Mutating a nanobody against 30S ribosomal protein S24e

Target, 30S ribosomal protein S24e: MWGEKMEIIIQEEKYNPFLKRKELKILAKHENEPTPSKEMIKNFLREKFGVDDSQIEIDFILSRVGLPESFIKAKIYDEKREVKKVEAQPTQSGEGAKQ

Starting nanobody (VHH): QVQLVESGGGLAQAGGSLRLSCAASGRTDSNYSAAWFRQPPGKEREFVAAGLSTGGGTYYADSVKGRFTISRDNAKNTVYLQMNSLKPEDTAVYYCAALLLEPGDYNRFDLYWGQGTQVTVSS

Co-folded model of the target and the binder:
């Protein structure tokens, strides 16, 4: 018997060279564990991509009702960003209109 | 399958030191990321330190920088957390974690946890 195991699967990785960021879709299977925390996901992203917290943006973590699965959307920027009071990179300009 | 066993926890006085160990068994070789998390009483599990796979460096939570050091001995397949200048707020169950690539699938990773070791720091 031993600690719990969480499977973390990158389902999609796309690079946006215009915004200088990776855009990720991640599935976590977390039997016997609650929904993964932001810190757990950040630890995974730091290891996989060699980045720190100022380059990571977690858009959401969405758990499936009744299933030990969570869907994560995240972004990894090439450059470090200010974490406190993110200057509005105008978030609305990207909504719904990009290819 | 990987098993992680923590040891080295216990009671310490403020200002003291402890060294935690995390021995990994199962897959014996490999270049894997190791991390320490802790769960203080009544709080959620929080990040403490990470030693990324080869060439990736080390990372620390702000609350432990300068006091804690993560290291590893790959020959013994063991990860360490040296905790110096201990404070009562360091009281927690400490968990070792390992992140490994799933064989045969470069987009799938397995995150394993140990069962935890209690650290209690009294004033």
């Amino acid at each position: 018997m031993w600690g719990e195991k969480m499977e973390i699967i990158i389902q999609e990785e796309k690079y946006n060279p215009f915004l200088k960021r990776k855009e990720l879709k991640i599935l976590a299977k977390h039997e016997n564990e609650p929904t993964p925390s932001k810190e757990m996901i950040k630890n995974f992203l730091r290891e996989k991509f060699g980045v720190d917290d100022s380059q990571i943006e977690i858009d959401f973590i969405l758990s499936r009702v009744g299933l030990p699965e969570s869907f994560i959307k995240a972004k990894i920027y090439d450059e470090k960003r200010e974490v406190k009071k993110v200057e509005a990179q105008p978030t609305q300009s990207g909504e719904g209109a990009k290819q | 399958q990987v098993q992680l066993v923590e040891s080295g926890g216990g009671l310490a006085q403020a200002g003291g030191s402890l060294r935690l160990s995390c021995a990994a068994s199962g897959r014996t070789d490999s270049n894997y990321s190791a991390a320490w998390f802790r769960q203080p009483p009544g709080k959620e599990r929080e990040f403490v330190a990470a030693g990324l796979s080869t060439g990736g460096g080390t990372y620390y939570a702000d609350s432990v920088k300068g006091r804690f050091t993560i290291s590893r001995d790959n020959a013994k397949n063991t990860v360490y957390l040296q905790m110096n200048s201990l404070k009562p707020e360091d009281t927690a169950v400490y968990y070792c974690a390992a992140l490994l690539l799933e064989p045969g699938d470069y987009n799938r990773f397995d995150l394993y946890w140990g069962q935890g070791t209690q650290v209690t720091v009294s004033s």

The site of interest comprised the target's N-terminal segment, including a strand from Glu4 to Ile10, helical residues between Glu39 and Lys48, and the loop residues Val51 and Asp52. All structures and effects on binding described here came from a prediction model, not from laboratory tests. Residues are numbered sequentially along each chain, without an antibody numbering scheme. Every mutation was made in the nanobody and compared with the baseline, the best design up to that point. The first baseline was the starting nanobody, which could not be placed reliably on the target.

1. Leu99Glu and Tyr106Asp put acids in place of two large CDR3 side chains, neither of which had known contacts. The predicted effect was unfavorable for binding. The mutant's placement was also uncertain, and the two mutations could not be judged separately.

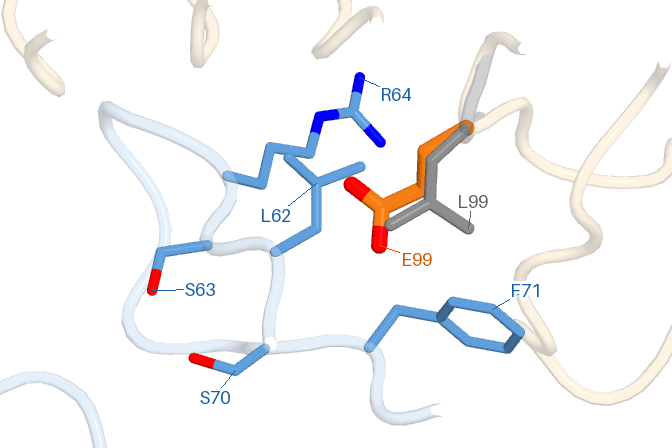
Leu99Glu near target Leu62, Arg64 and Phe71, with the old binder laid onto the new pose, the old side chain gray, the new one orange and target residues blue. Here and below, any dashes link polar atoms that lie close in one sampled model; the text counts only contacts that most of the models share.

2. Tyr59Ile exchanged a CDR2 aromatic ring, whose partners were undefined, for a branched aliphatic group. Predicted binding worsened. No dependable pose emerged to show whether the ring or its hydroxyl was missed.

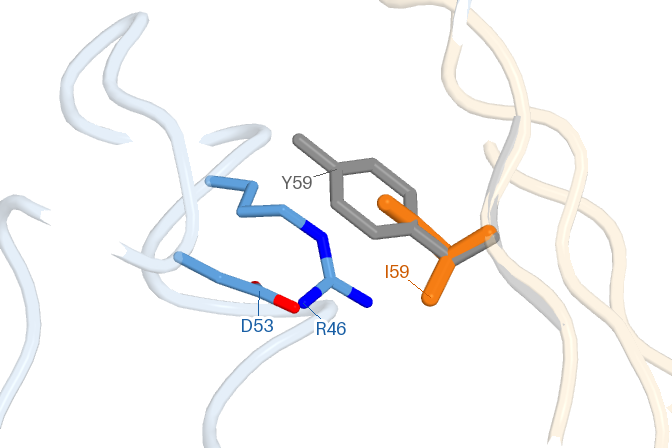
Tyr59Ile near target Arg46 and Asp53, with the old binder laid onto the new pose.

3. Leu99Trp and Leu111Gly enlarged one CDR3 leucine and removed the side chain of another, both without established contacts. Together they reduced predicted binding. The complex remained unresolved, and either the added bulk or the lost side chain could have been responsible.

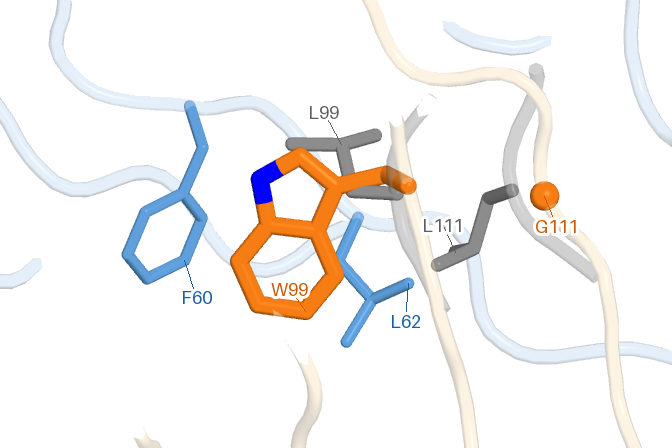
Leu111Gly and Leu99Trp near target Phe60 and Leu62, with the old binder laid onto the new pose.

4. Leu99Ile moved the branch point of this CDR3 side chain, still without assigned partners, while preserving its size and hydrophobicity. Predicted binding stayed about level, and the baseline was kept. The pose was still uncertain, but tolerance of so conservative a change was chemically reasonable.

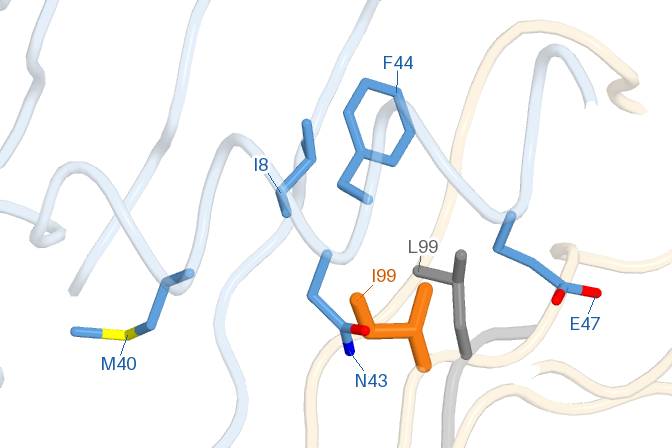
Leu99Ile with target Ile8, Met40, Asn43, Phe44 and Glu47.

5. Tyr59Arg introduced a long, positive side chain at the CDR2 tyrosine, whose contacts remained unknown. This mutant was predicted to bind more loosely and had no settled orientation. Since both isoleucine and arginine fared worse, the position seemed to prefer tyrosine's ring.

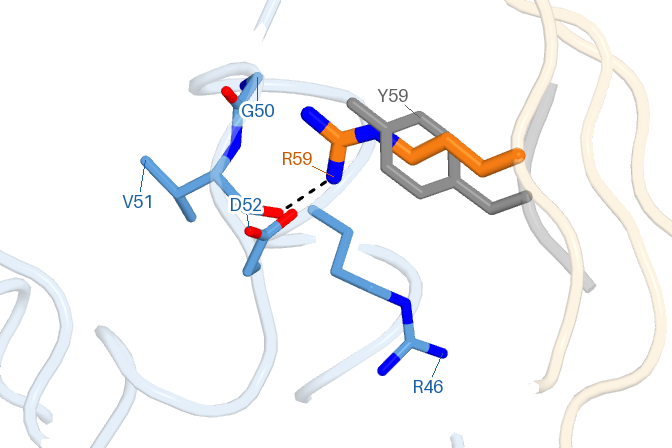
Tyr59Arg with target Arg46, Gly50, Val51 and Asp52.

6. Leu99Thr made the same unplaced CDR3 leucine smaller and more polar. The computed effect on binding was unfavorable, and the model again found no trustworthy arrangement. Taken with the tolerated isoleucine, this suggested a need for a medium-sized hydrophobic group.

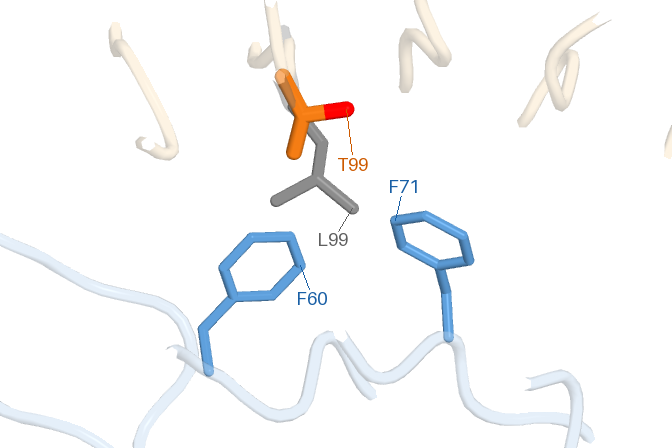
Leu99Thr near target Phe60 and Phe71, with the old binder laid onto the new pose.

7. Arg108Glu and Asp110Asn reversed one CDR3 charge and neutralized another, at residues with no defined partners. Binding worsened in the prediction. Without a reliable complex or separate mutants, the loss could not be assigned to either change.

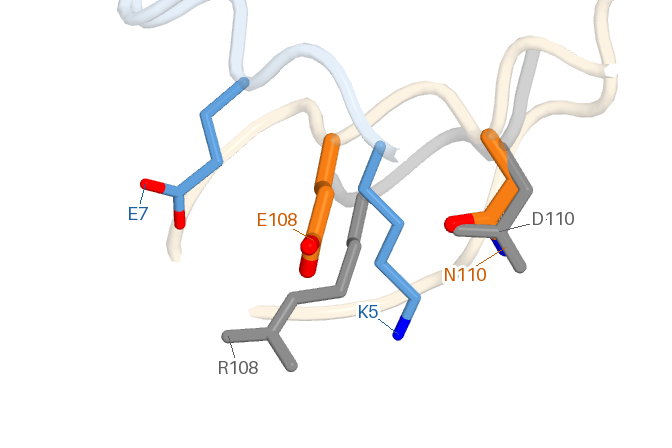
Arg108Glu and Asp110Asn near target Lys5 and Glu7, with the old binder laid onto the new pose.

8. Arg108Pro replaced that arginine, its contacts still undetermined, with a residue that restricts the backbone. The mutation reduced expected binding and left the pose in doubt. Both mutants lacking Arg108 had lost ground, consistent with a use for its positive charge or long reach.

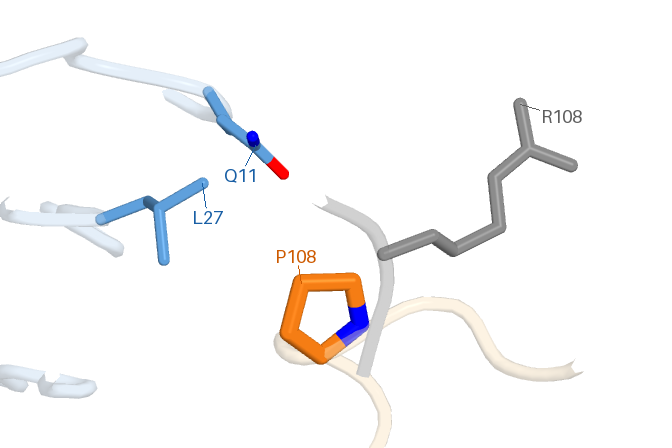
Arg108Pro near target Gln11 and Leu27, with the old binder laid onto the new pose.

9. Thr54Arg lengthened a CDR2 residue of unknown contacts and gave it a positive charge. Predicted binding rose, and the mutant became the baseline. The nanobody could now be placed with confidence, yet Arg54 made no persistent contact with the target. The contacts therefore did not explain the gain, although an indirect effect on the loop was possible.

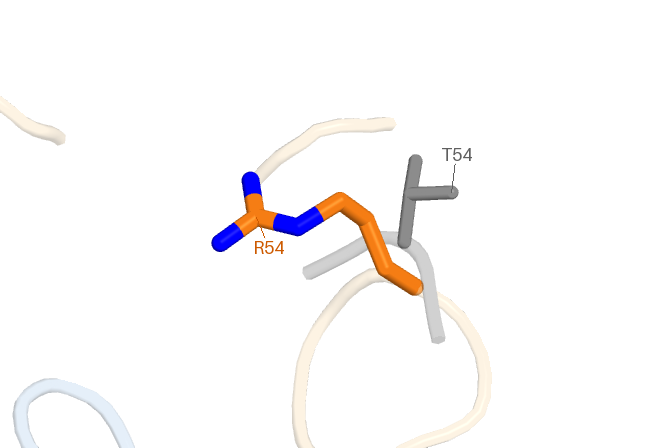
Thr54Arg, with no target residue close enough to be drawn.

10. Ser53Asp altered a CDR2 serine that hydrogen-bonded to target Glu47 through both its backbone and its side chain. The mutant was predicted to bind far more loosely, and the defined pose was lost. Aspartate probably failed because it removed a hydroxyl donor and set a negative charge beside the glutamate.

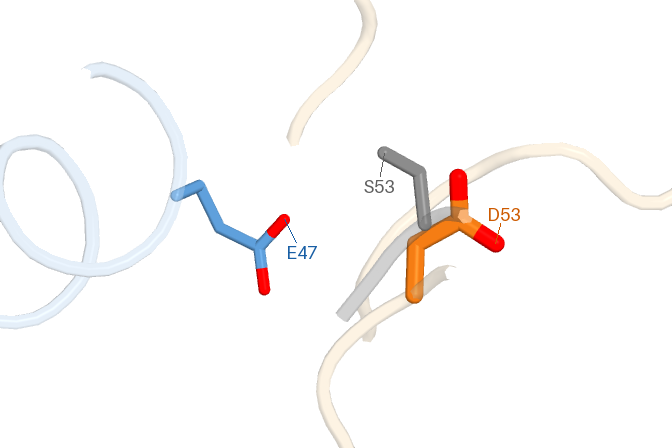
Ser53Asp with target Glu47.

11. Ala35Val enlarged a CDR1 residue that only grazed target Asn43. The predicted effect was roughly neutral, so the mutation was not retained. Valine rested against Asn43, and nanobody Ser33 gained a hydrogen bond to the same residue. There was apparently room for the extra methyl groups, but little reward for filling it.

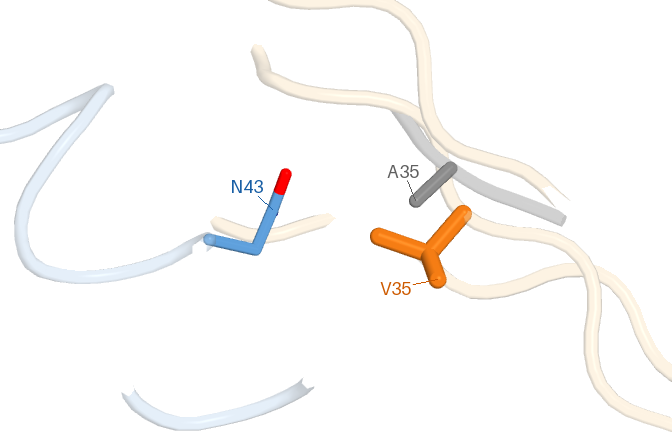
Ala35Val with target Asn43.

12. Phe109Tyr added a hydroxyl to a CDR3 ring that lay against target Phe44 and Lys48, while its main chain hydrogen-bonded to that of target Ile8. Predicted binding improved greatly, and this became the baseline, with Arg54 retained. Tyrosine made the same contacts, which left the size of the gain unexplained. A ring with a polar tip may have better suited a spot bordered by both a hydrophobic and a charged residue.

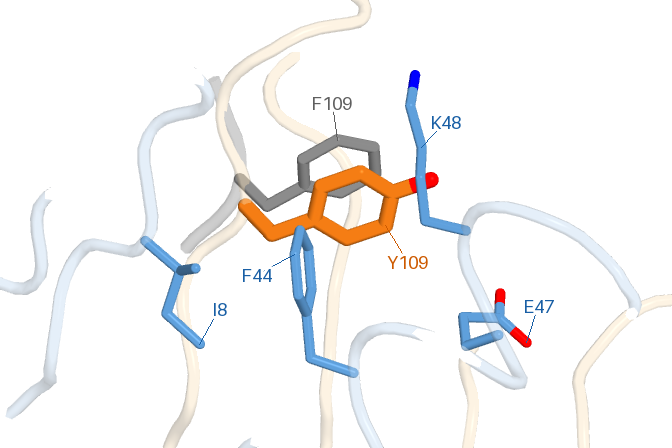
Phe109Tyr with target Ile8, Phe44, Glu47 and Lys48.

13. Ser53Ala removed the hydroxyl from the CDR2 serine that hydrogen-bonded to target Glu47. This sharply reduced predicted binding, and the nanobody could no longer be positioned reliably. Alanine brought neither charge nor bulk, so the missing hydroxyl was the likeliest cause, as it could also have been with aspartate.

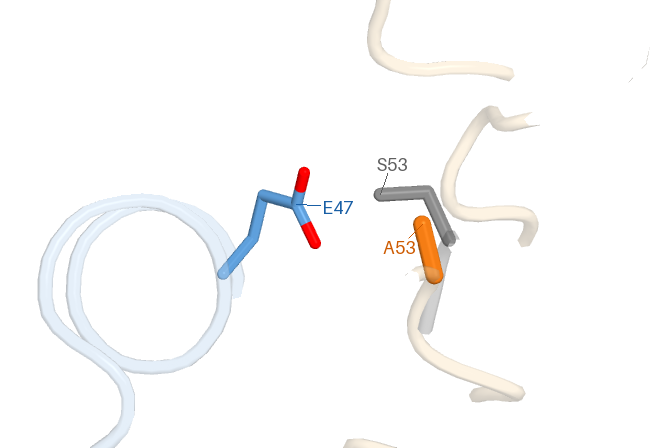
Ser53Ala with target Glu47.

14. Ser33Thr added a methyl group to a CDR1 serine that rested against target Glu47. Predicted binding dropped steeply. Threonine kept that contact and even formed a hydrogen bond to Glu47. Elsewhere, nanobody Trp113 gained contact with target Met40, while nanobody Gln115 lost target Met1. These changes did not readily account for so large a loss, though the branched side chain may have shifted the fit.

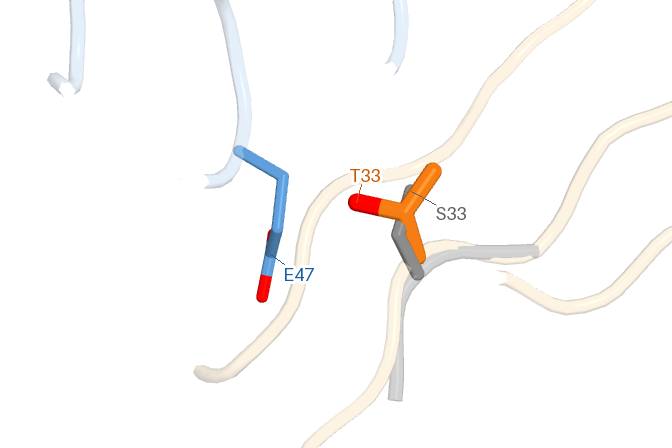
Ser33Thr near target Glu47, with the old binder laid onto the new pose.

15. Leu52Phe placed an aromatic ring in CDR2 where leucine had lain against target Arg46 and Glu47. The mutant was predicted to bind much more loosely. Phenylalanine lost Arg46 and only brushed Glu47. New contacts did not compensate: nanobody Ser53 pressed against Glu47, Arg54 hydrogen-bonded to the backbone of target Lys48, and Trp113 met target Met40. The ring was probably too bulky to sit where leucine had.

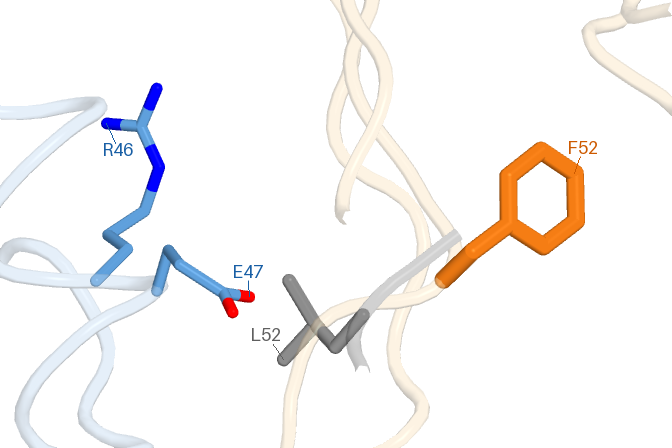
Leu52Phe with target Arg46 and Glu47.

16. Asp110Tyr and Leu111Tyr changed adjacent CDR3 residues. Asp110 had formed a salt bridge with target Lys5 but lay near the like charge of target Glu7. Leu111 had touched target Met6 and Met40 and shared a main-chain hydrogen bond with Met6. The predicted effect was favorable, and both mutations entered the baseline.

Tyr110 gave up the salt bridge and lay against Glu7. Tyr111 kept the main-chain bond, contacted Ile8 and Met40, and hydrogen-bonded to Asn43 and the backbone of Met40. Nanobody Arg108 also gained contact with Glu7, and Trp113 with Met40. Relief of charge repulsion and better bridging from strand to helix were both plausible causes, but neither mutation was tested alone.

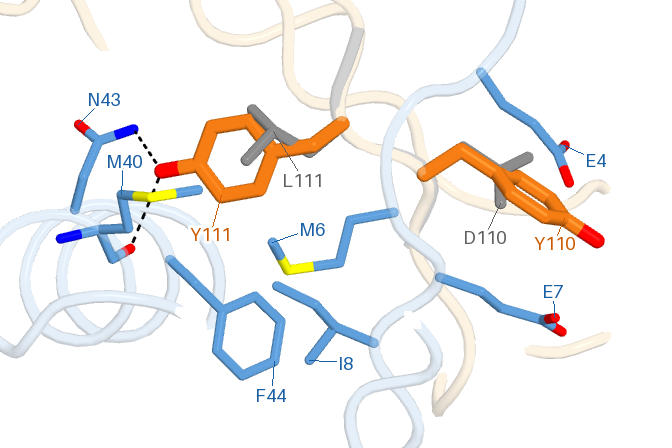
Leu111Tyr and Asp110Tyr with target Met6, Glu7, Ile8, Met40 and Asn43.

17. Leu52Ser put a small polar residue in place of the CDR2 leucine that touched target Arg46 and Glu47. Predicted binding held about steady, and the baseline stood. Serine traded those contacts for a hydrogen bond to Glu47. Nanobody Ser33 gained a hydrogen bond to target Asn43, while Phe37 lost contact with target Glu39. Set beside the phenylalanine result, this suggested that avoiding bulk mattered more here than hydrophobicity.

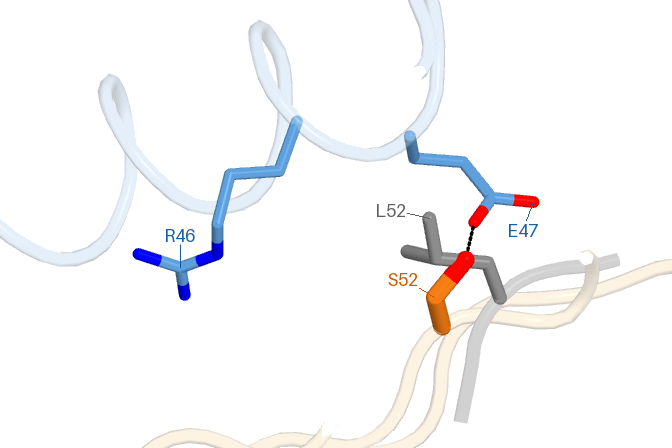
Leu52Ser with target Arg46 and Glu47.

The best design was mutant 16, carrying Thr54Arg, Phe109Tyr, Asp110Tyr and Leu111Tyr. It had a confidently modelled interface and was predicted to bind far better than the starting nanobody.

Final sequence: QVQLVESGGGLAQAGGSLRLSCAASGRTDSNYSAAWFRQPPGKEREFVAAGLSRGGGTYYADSVKGRFTISRDNAKNTVYLQMNSLKPEDTAVYYCAALLLEPGDYNRYYYYWGQGTQVTVSS

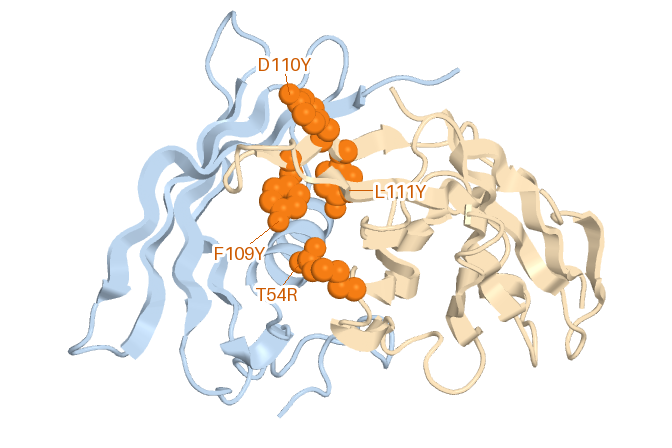
The final complex, with the target pale blue, the binder pale orange and the side chains that differ from the start as orange spheres.

The predictions favored a binder that engaged the target's strand and helix together. In CDR3, nanobody Asn107, Tyr109 and Tyr111 paired through their main chains with target Ile10, Ile8 and Met6, respectively. Tyrosines at 109 and 111 also reached the helix, the first at Phe44 and Lys48 and the second at Met40 and Asn43. Target Glu7 was met by a salt bridge from Arg108 and by an uncharged ring at 110. Position 99, against target Phe44 and Glu47, favored leucine or a similar hydrophobic residue.

Around target Glu47, the predictions favored serine at nanobody position 53 as a hydrogen-bond donor, serine at 33, and leucine or serine at 52. Tyrosine was preferred at 59, beside target Arg46 and Asp52, and arginine at 54 helped without a lasting contact. Framework Phe37, Phe47 and Trp113 covered target Glu39 and Met40, though they were never varied.

The changes to avoid, according to these predictions, were losing the hydroxyl at 53, adding bulk at 33 or 52, making 99 small and polar, and replacing Tyr59 or Arg108. Acidic side chains near target Glu7 or Glu47 also appeared unsuitable.